# Substitutions in an antibody Fv against a ChsH2 zinc ribbon protein

The target is a ChsH2 rubredoxin-like zinc ribbon domain-containing protein from an Actinomycetes bacterium.

Target sequence: MSGLSVWRCESCGRRIFPRRELCPYCGGRTFAAERADRGIATQVTSHRGVGLACVRVGDDVTLLTRADPAVAMGSEVTLRVDGGAPVAEIP

Starting Fv, numbered sequentially along each chain: VH: EVQLQQSGAELVRAGSSVKMSCKASGYTFDDSNINWVKQRPGQGLEWIGYIIPSDGFTKYNEKFKGKTTLTVDKSSSTAYMQLRSLTSEDSAVYFCARTEFGLPVDIISYWGQGTTLTVSS VL: DIQMTQTTSSLSASLGDRVTISCRASQDIDNELNWYQQKPDGTVSLLIYYANKLQSGVPSRFSGSGSGTDYSLTISNLEQEDIATYFCQQSYSYPRTFGGGTKLEIK

Modelled complex:
Amino acid sequence: MSGLSVWRCESCGRRIFPRRELCPYCGGRTFAAERADRGIATQVTSHRGVGLACVRVGDDVTLLTRADPAVAMGSEVTLRVDGGAPVAEIP
Amino acid sequence: EVQLQQSGAELVRAGSSVKMSCKASGYTFDDSNINWVKQRPGQGLEWIGYIIPSDGFTKYNEKFKGKTTLTVDKSSSTAYMQLRSLTSEDSAVYFCARTEFGLPVDIISYWGQGTTLTVSS
Amino acid sequence: DIQMTQTTSSLSASLGDRVTISCRASQDIDNELNWYQQKPDGTVSLLIYYANKLQSGVPSRFSGSGSGTDYSLTISNLEQEDIATYFCQQSYSYPRTFGGGTKLEIK
Repeated sequence: MSGLSVWRCESCGRRIFPRRELCPYCGGRTFAAERADRGIATQVTSHRGVGLACVRVGDDVTLLTRADPAVAMGSEVTLRVDGGAPVAEIP
Repeated sequence: EVQLQQSGAELVRAGSSVKMSCKASGYTFDDSNINWVKQRPGQGLEWIGYIIPSDGFTKYNEKFKGKTTLTVDKSSSTAYMQLRSLTSEDSAVYFCARTEFGLPVDIISYWGQGTTLTVSS
Repeated sequence: DIQMTQTTSSLSASLGDRVTISCRASQDIDNELNWYQQKPDGTVSLLIYYANKLQSGVPSRFSGSGSGTDYSLTISNLEQEDIATYFCQQSYSYPRTFGGGTKLEIK
């Protein structure tokens, strides 16, 4: 069972996804993993049964995810990783 | 059950310093921020800042920089706030409060009971 | 800093009433608006997060609405235990800021 993490820059506190070598906000090089269990779907689309959503996590991060067809704009969702990609589901 | 137990009321002289504590239990201390909030009588709430226990990272409201220092002791799951150069304007109730990471927004969710600080001339 | 305004500082209502408390932000805060209850004994607890989502354990007679700059907390079927001061708070940017509070009293 794969969980999703976001990465908090240890220099400026801003969060990113995915992990990068340098923080895009301050140039810091070290990060702490923070779990990203849930988010808010802010945009949703579906194409032939394959859902996609923009999911907000905390202040700084918006993820592009695959999404259950039941996920709607404004839904609180759970997040996991499937095959290296984020997936959003109704809790 | 999540609990934030704050230290007792303080009566201190103007010009001195005070350090108050916030002991956390019922959750993994490293998985959250500890926020501090000031409430003066008849006034609203002011966010002071937060500290991240896992590495000691702090963020302060600019209004409180120079007045406050936030620290943690991970071994005792306790956060501390020190106020320096006390004046009557520092008389207030001070709350610690948890922001749990992993939620859809950074939510200040669980609050301690507050510590009343009275600064005498 | 984002200013949060609750123009009504106190409010009286009867048991069973429906009460609406307003909160305005000085800029669009994209639904990052929370509501807190402070009981007379000083105890503070979260009621609503992200404008309209009910915190676990909060009675369903509490609800939140609004968007952009204008937000509301509604208490339906007012009960004695709802005597408290209600604060809105934005989590859109730092510093986090609170409204001045609305004190609710039961007639």

All structures and binding changes described here are computational predictions, not experimental observations.

## Step 1: VL S91V

Problem: Following VL S91V, how does binding compare with that of the parent sequence, the best design so far?

Solution: The variant is predicted to bind worse. In CDR-L3, VL S91 only grazes target D59, and with valine the complex cannot be modelled confidently. A branched, nonpolar side chain may fit poorly where serine sits near a carboxylate. The parent sequence stays.

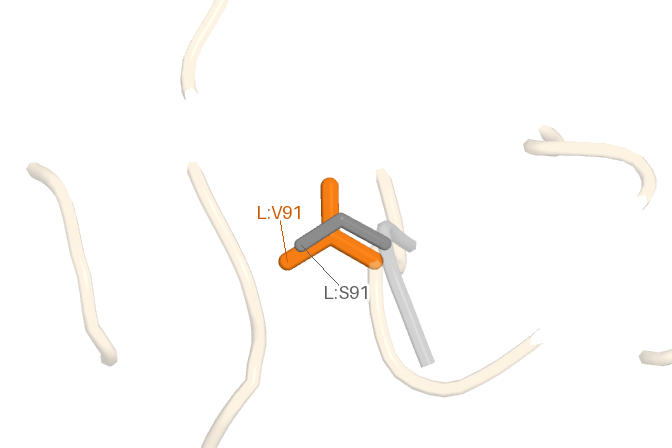
VL S91V, with the old side chain in gray and the new in orange; target residues, blue in these close-ups, are too distant to appear here. The close-ups each come from a single predicted structure, whose polar contacts are dashed; a bond that most other predictions lack is treated as absent in the text.

## Step 2: VH I52E + VL D30T

Problem: What happens to binding when the Fv carries VH I52E + VL D30T?

Solution: Predicted binding deteriorates, and both substitutions are discarded. VH I52 in CDR-H2 rests against target R8, while VL D30 in CDR-L1 forms a salt bridge with target R56. The variant has no reliable pose. Threonine cannot keep the ion pair, and glutamate adds charge near the already acidic VH D55, but either change could be responsible.

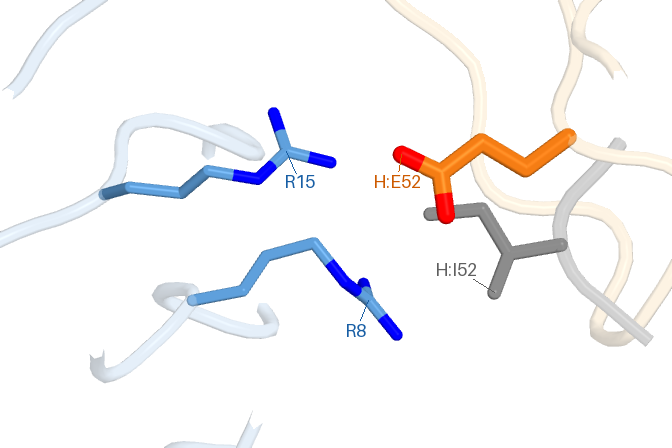
VH I52E with target R8 and R15.

## Step 3: VL Y50K

Problem: How should VL Y50K rank against the parent sequence?

Solution: It ranks lower in predicted binding and is dropped. VL Y50 in CDR-L2 lies against target I40, whereas the lysine variant cannot be placed with confidence. A flexible, charged side chain is probably a poor replacement for a ring covering a hydrophobic residue.

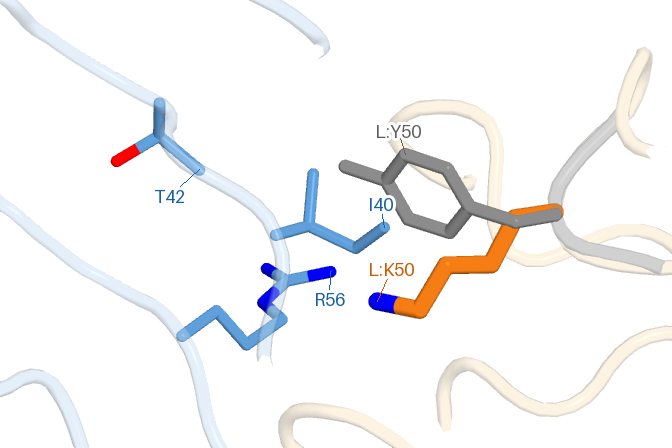
VL Y50K laid onto the parent's pose, with target I40, T42 and R56.

## Step 4: VL Y49N

Problem: Is VL Y49N a gain or a loss for binding?

Solution: It is seemingly a loss, according to the prediction. VL Y49, a framework residue, both hydrogen-bonds to target E76 and presses against it. With asparagine, the binding geometry becomes uncertain. The amide can donate a hydrogen bond, but it may lack the reach and surface of the ring. Tyrosine stays.

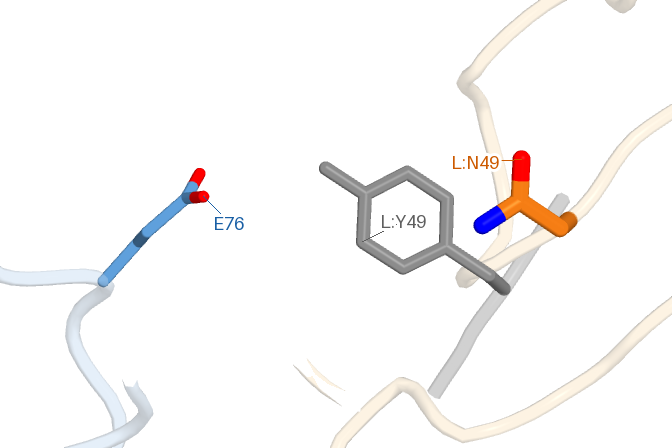
VL Y49N with target E76.

## Step 5: VL D30L

Problem: Does VL D30L bind more tightly than the parent sequence?

Solution: No, it is expected to bind less tightly and is set aside. Leucine cannot form the salt bridge that VL D30 makes with target R56, and no dependable pose emerges. The missing negative charge is a plausible cause.

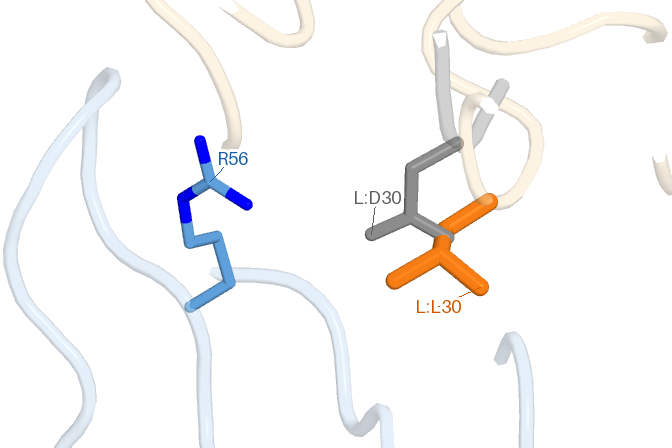
VL D30L with target R56.

## Step 6: VL D30Q

Problem: How does VL D30Q perform relative to the parent sequence?

Solution: It underperforms in the prediction, again without a trustworthy pose. Glutamine could hydrogen-bond to target R56, but it is neutral. Together with the leucine result, this suggests that the starting design depends on the charge of VL D30, with polarity alone being insufficient. Aspartate is retained.

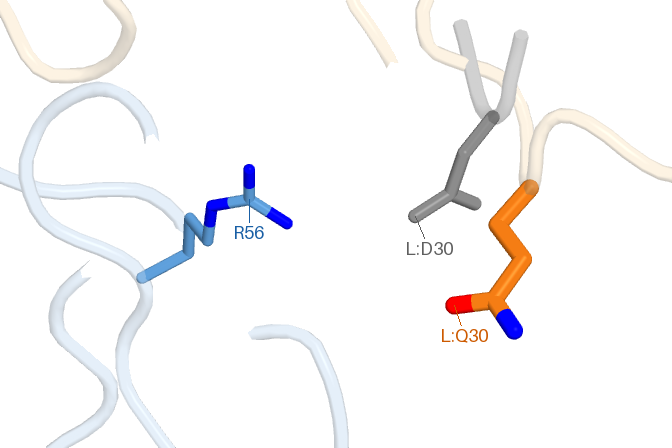
VL D30Q with target R56.

## Step 7: VL S91L

Problem: Following VL S91L, how does binding compare with that of the parent sequence?

Solution: Modelled binding is worse, so serine remains. Its marginal contact with target D59 gives way to a complex that cannot be reliably positioned. Both valine and leucine are larger and more hydrophobic, so this CDR-L3 site may need a small or polar residue, perhaps to preserve the loop's shape.

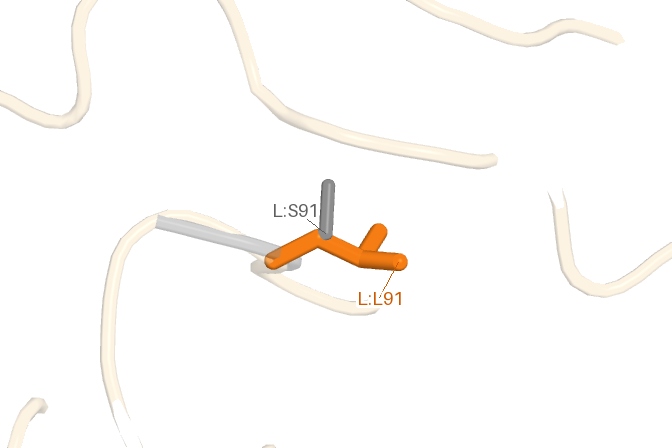
VL S91L laid onto the parent's pose, with no target residue near enough to be drawn.

## Step 8: VL Y50E

Problem: What happens to binding when the Fv carries VL Y50E?

Solution: Binding is predicted to deteriorate, and the substitution is rejected. The tyrosine's packing against target I40 has no clear replacement, since the variant's pose is uncertain. With either sign of charge faring poorly here, the likely requirement is an uncharged surface against the isoleucine.

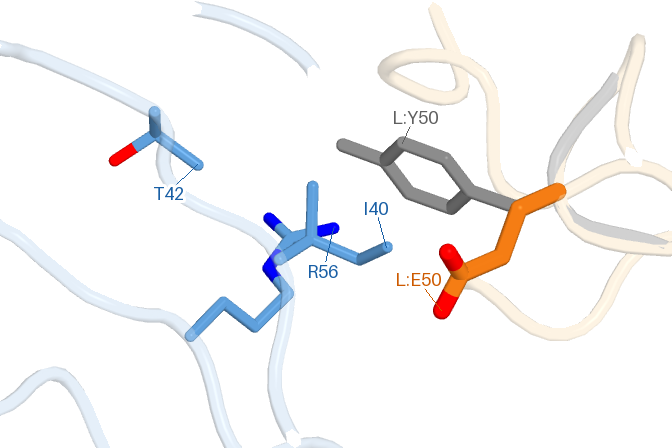
VL Y50E laid onto the parent's pose, with target I40, T42 and R56.

## Step 9: VL Y92R

Problem: How should VL Y92R rank against the parent sequence?

Solution: It ranks higher in predicted binding and becomes the new parent sequence. VL Y92 in CDR-L3 has no consistent contact with the target. The arginine sits close to target R56, a like charge, and the backbone hydrogen bond from VH G102 to target R38 disappears. Both would ordinarily be drawbacks, so the contacts do not explain the gain.

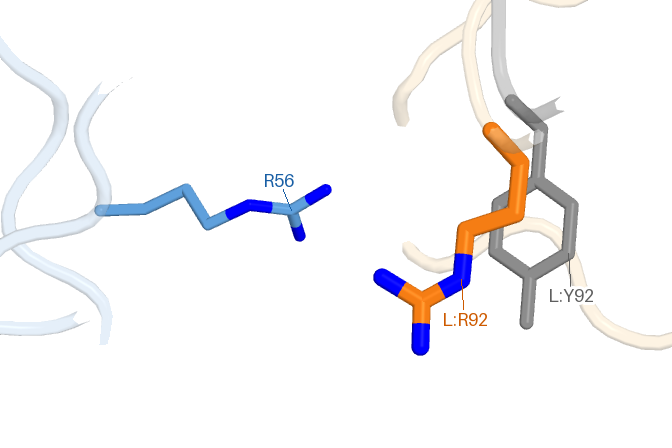
VL Y92R with target R56.

## Step 10: VL E32D

Problem: Is VL E32D a gain or a loss for binding?

Solution: The prediction points to a gain, and VL D32 joins VL R92 in the parent sequence. In CDR-L1, VL E32 forms a salt bridge with target R56 but also approaches the negative target D59. Aspartate, shorter by a methylene group, keeps the bridge without that close approach, which probably relieves repulsion. In CDR-H3, VH F101 gains packing against target E34, and VH G102 recovers its backbone bond to target R38.

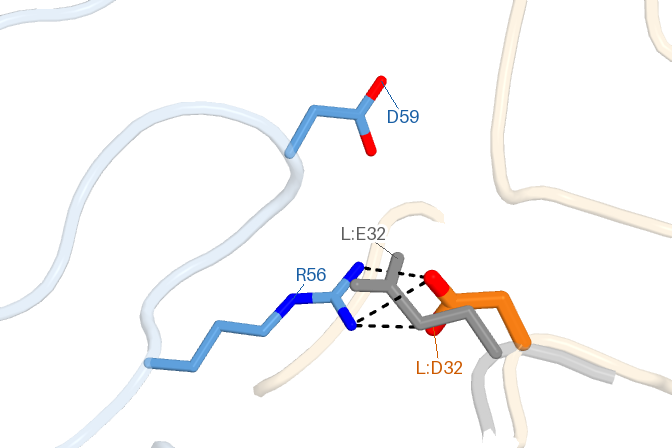
VL E32D with target R56 and D59.

## Step 11: VH L103A

Problem: Does VH L103A bind more tightly than the parent sequence?

Solution: No, it is predicted to bind about as tightly, and leucine stays. At this CDR-H3 position, leucine and alanine alike merely brush target R38, suggesting that the large side chain contributes little. Neighboring VH P104 loses its backbone hydrogen bond to target G58 without an evident overall cost.

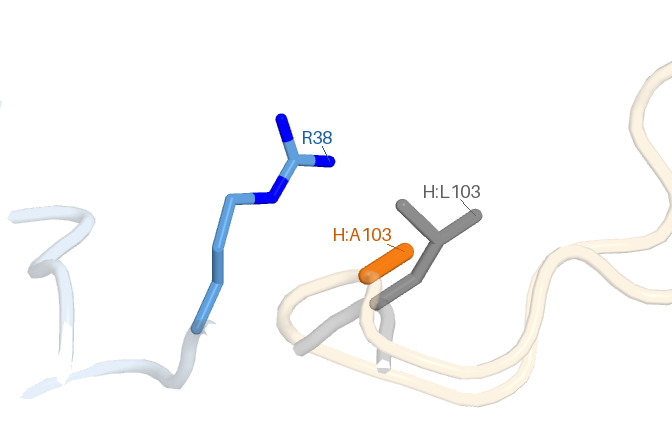
VH L103A with target R38.

## Step 12: VH D31W + VH F57L

Problem: How does VH D31W + VH F57L perform relative to the parent sequence?

Solution: The pair is expected to underperform and is not kept. In CDR-H1, VH D31 gives up its salt bridge with target R35, and tryptophan leans on target E34 instead. In CDR-H2, leucine preserves the packing of VH F57 against target E10, C12 and G13 and adds S11.

VH S54 gains a hydrogen bond to target R8, but VH F101 loses its packing on target E34 and VH P104 its packing on target I40. The broken salt bridge and loosened CDR-H3 may outweigh the additions, though neither substitution is tested alone.

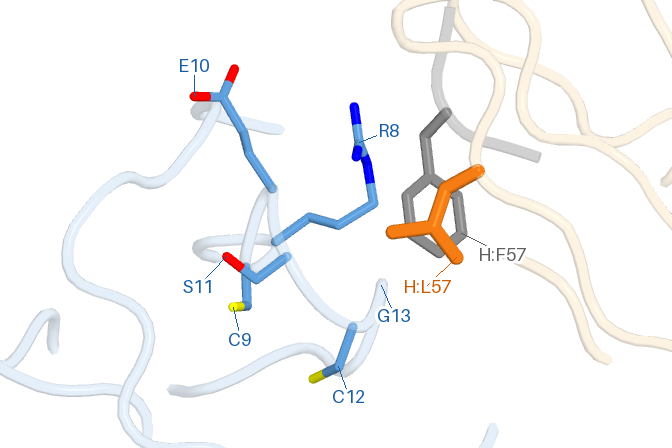
VH F57L with target R8, C9, E10, S11, C12 and G13.

## Step 13: VH I52A + VH L103S

Problem: Following VH I52A + VH L103S, how does binding compare with that of the parent sequence?

Solution: Computed binding is better, and both substitutions enter the parent sequence. Alanine at VH 52 has only a faint contact with target R8, where isoleucine packs against it. Serine at VH 103, like leucine, scarcely reaches target R38.

The new contacts come from CDR-H2 neighbors: VH S54 hydrogen-bonds to target R8, VH D55 rests on target E10, and VH F57 extends to target S11. Removing bulk may let this loop settle closer, but the benefit cannot be assigned to either substitution separately.

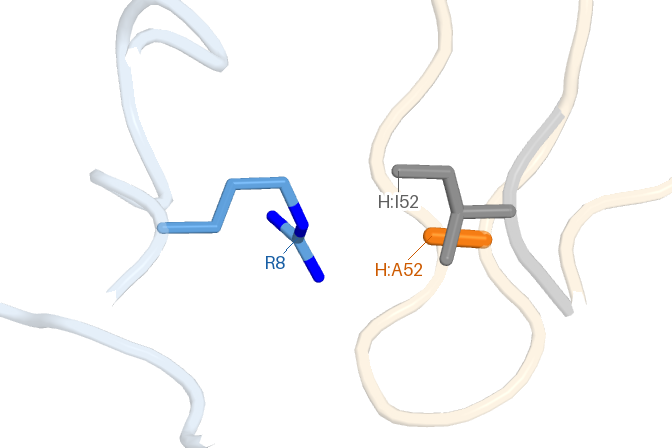
VH I52A with target R8.

## Step 14: VH E100L + VH G102Q

Problem: What happens to binding when the Fv carries VH E100L + VH G102Q?

Solution: Predicted binding deteriorates sharply, and the pair is discarded. In CDR-H3, VH E100 forms a salt bridge with target R35, while leucine finds no stable partner. The backbone of VH G102 hydrogen-bonds to the backbones of target R35 and R38, whereas glutamine simply packs against R35.

The pose shifts, and further contacts vanish: the VH D31 bridge to target R35, the VH S54 bond to target R8 and the VH D55 packing on target E10. Both the acidic anchor and glycine's close backbone approach may matter, but their shares are unresolved.

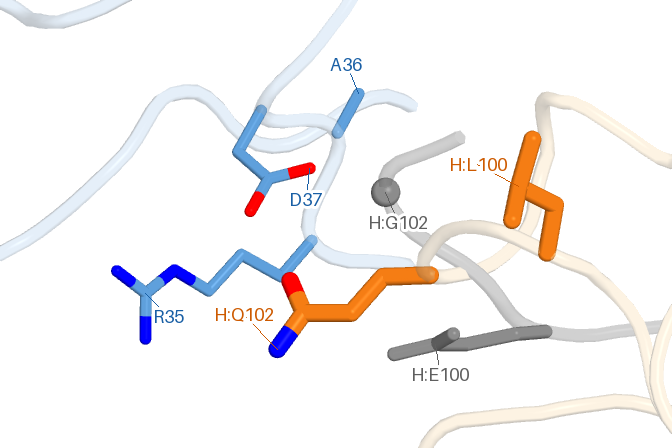
VH E100L + VH G102Q with target R35, A36 and D37.

## Step 15: VL Y49W

Problem: How should VL Y49W rank against the parent sequence?

Solution: It is roughly level in predicted binding, so tyrosine stays. Tryptophan trades the hydrogen bond to target E76 for packing against that residue, while VL K53 in CDR-L2 loses its packing on target I40. Given the earlier result with asparagine, a large aromatic side chain may matter more here than the hydrogen bond itself.

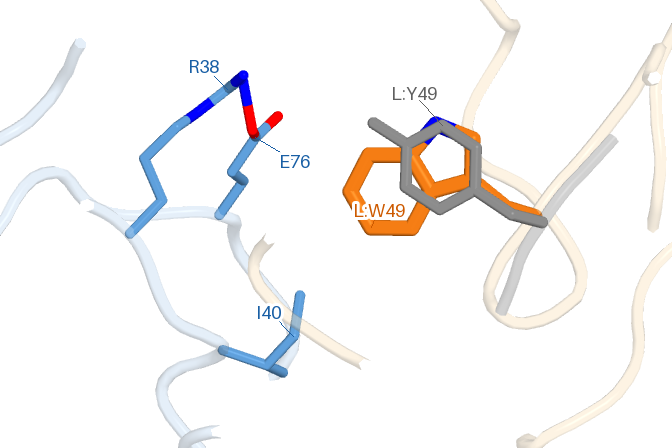
VL Y49W with target R38, I40 and E76.

## The resulting design

The best design carries VH I52A + VH L103S + VL E32D + VL Y92R. It is predicted to bind far better than the starting Fv, with a confidently modelled interface.

Final sequence: VH: EVQLQQSGAELVRAGSSVKMSCKASGYTFDDSNINWVKQRPGQGLEWIGYIAPSDGFTKYNEKFKGKTTLTVDKSSSTAYMQLRSLTSEDSAVYFCARTEFGSPVDIISYWGQGTTLTVSS VL: DIQMTQTTSSLSASLGDRVTISCRASQDIDNDLNWYQQKPDGTVSLLIYYANKLQSGVPSRFSGSGSGTDYSLTISNLEQEDIATYFCQQSRSYPRTFGGGTKLEIK

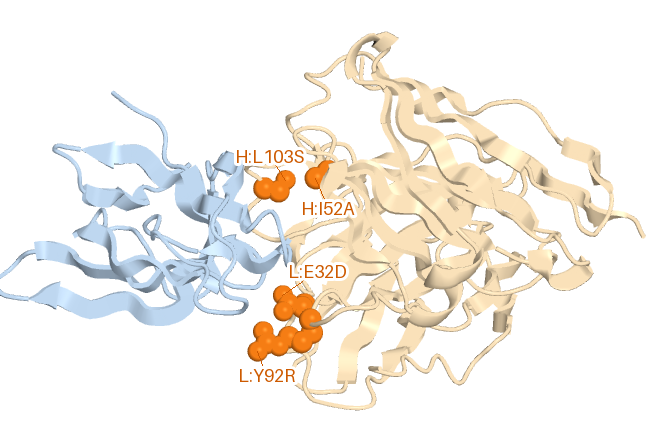
The whole final complex, with the target in pale blue, the binder in pale orange and side chains that differ from the start as orange spheres.

## What this target wants from a binder

The predictions favor acidic side chains facing the target's arginines: VH D31 and E100 at R35, VH D55 at R8, VH D106 at R15, and VL D32 at R56. At VL 32, the shorter acid is preferred, probably because it avoids target D59, which pairs with VL R96. VL D30 is worth keeping on the early evidence, although its salt bridge is absent from the final model. VL R92 is favored for reasons the contacts leave unclear.

The modelled interface also rests on CDR-H3. VH F101 covers target E34, VH G102 bonds to the backbone of target R35 and R38, and VH P104 lies against target R38 to I40 and E76. Small residues at VH 52 and 103 are favored as a pair, with VH S54 reaching target R8 and VH F57 covering target E10 to G13. Around target I40 and E76, the predictions favor aromatic residues at VL 49 and 50, supported by VL K53.

They argue against a charge at VL 50, a short amide at VL 49, larger hydrophobic residues at VL 91 and neutral replacements at VL 30. Both combinations that remove an acid facing target R35 also weaken predicted binding, especially the one that replaces VH G102 as well.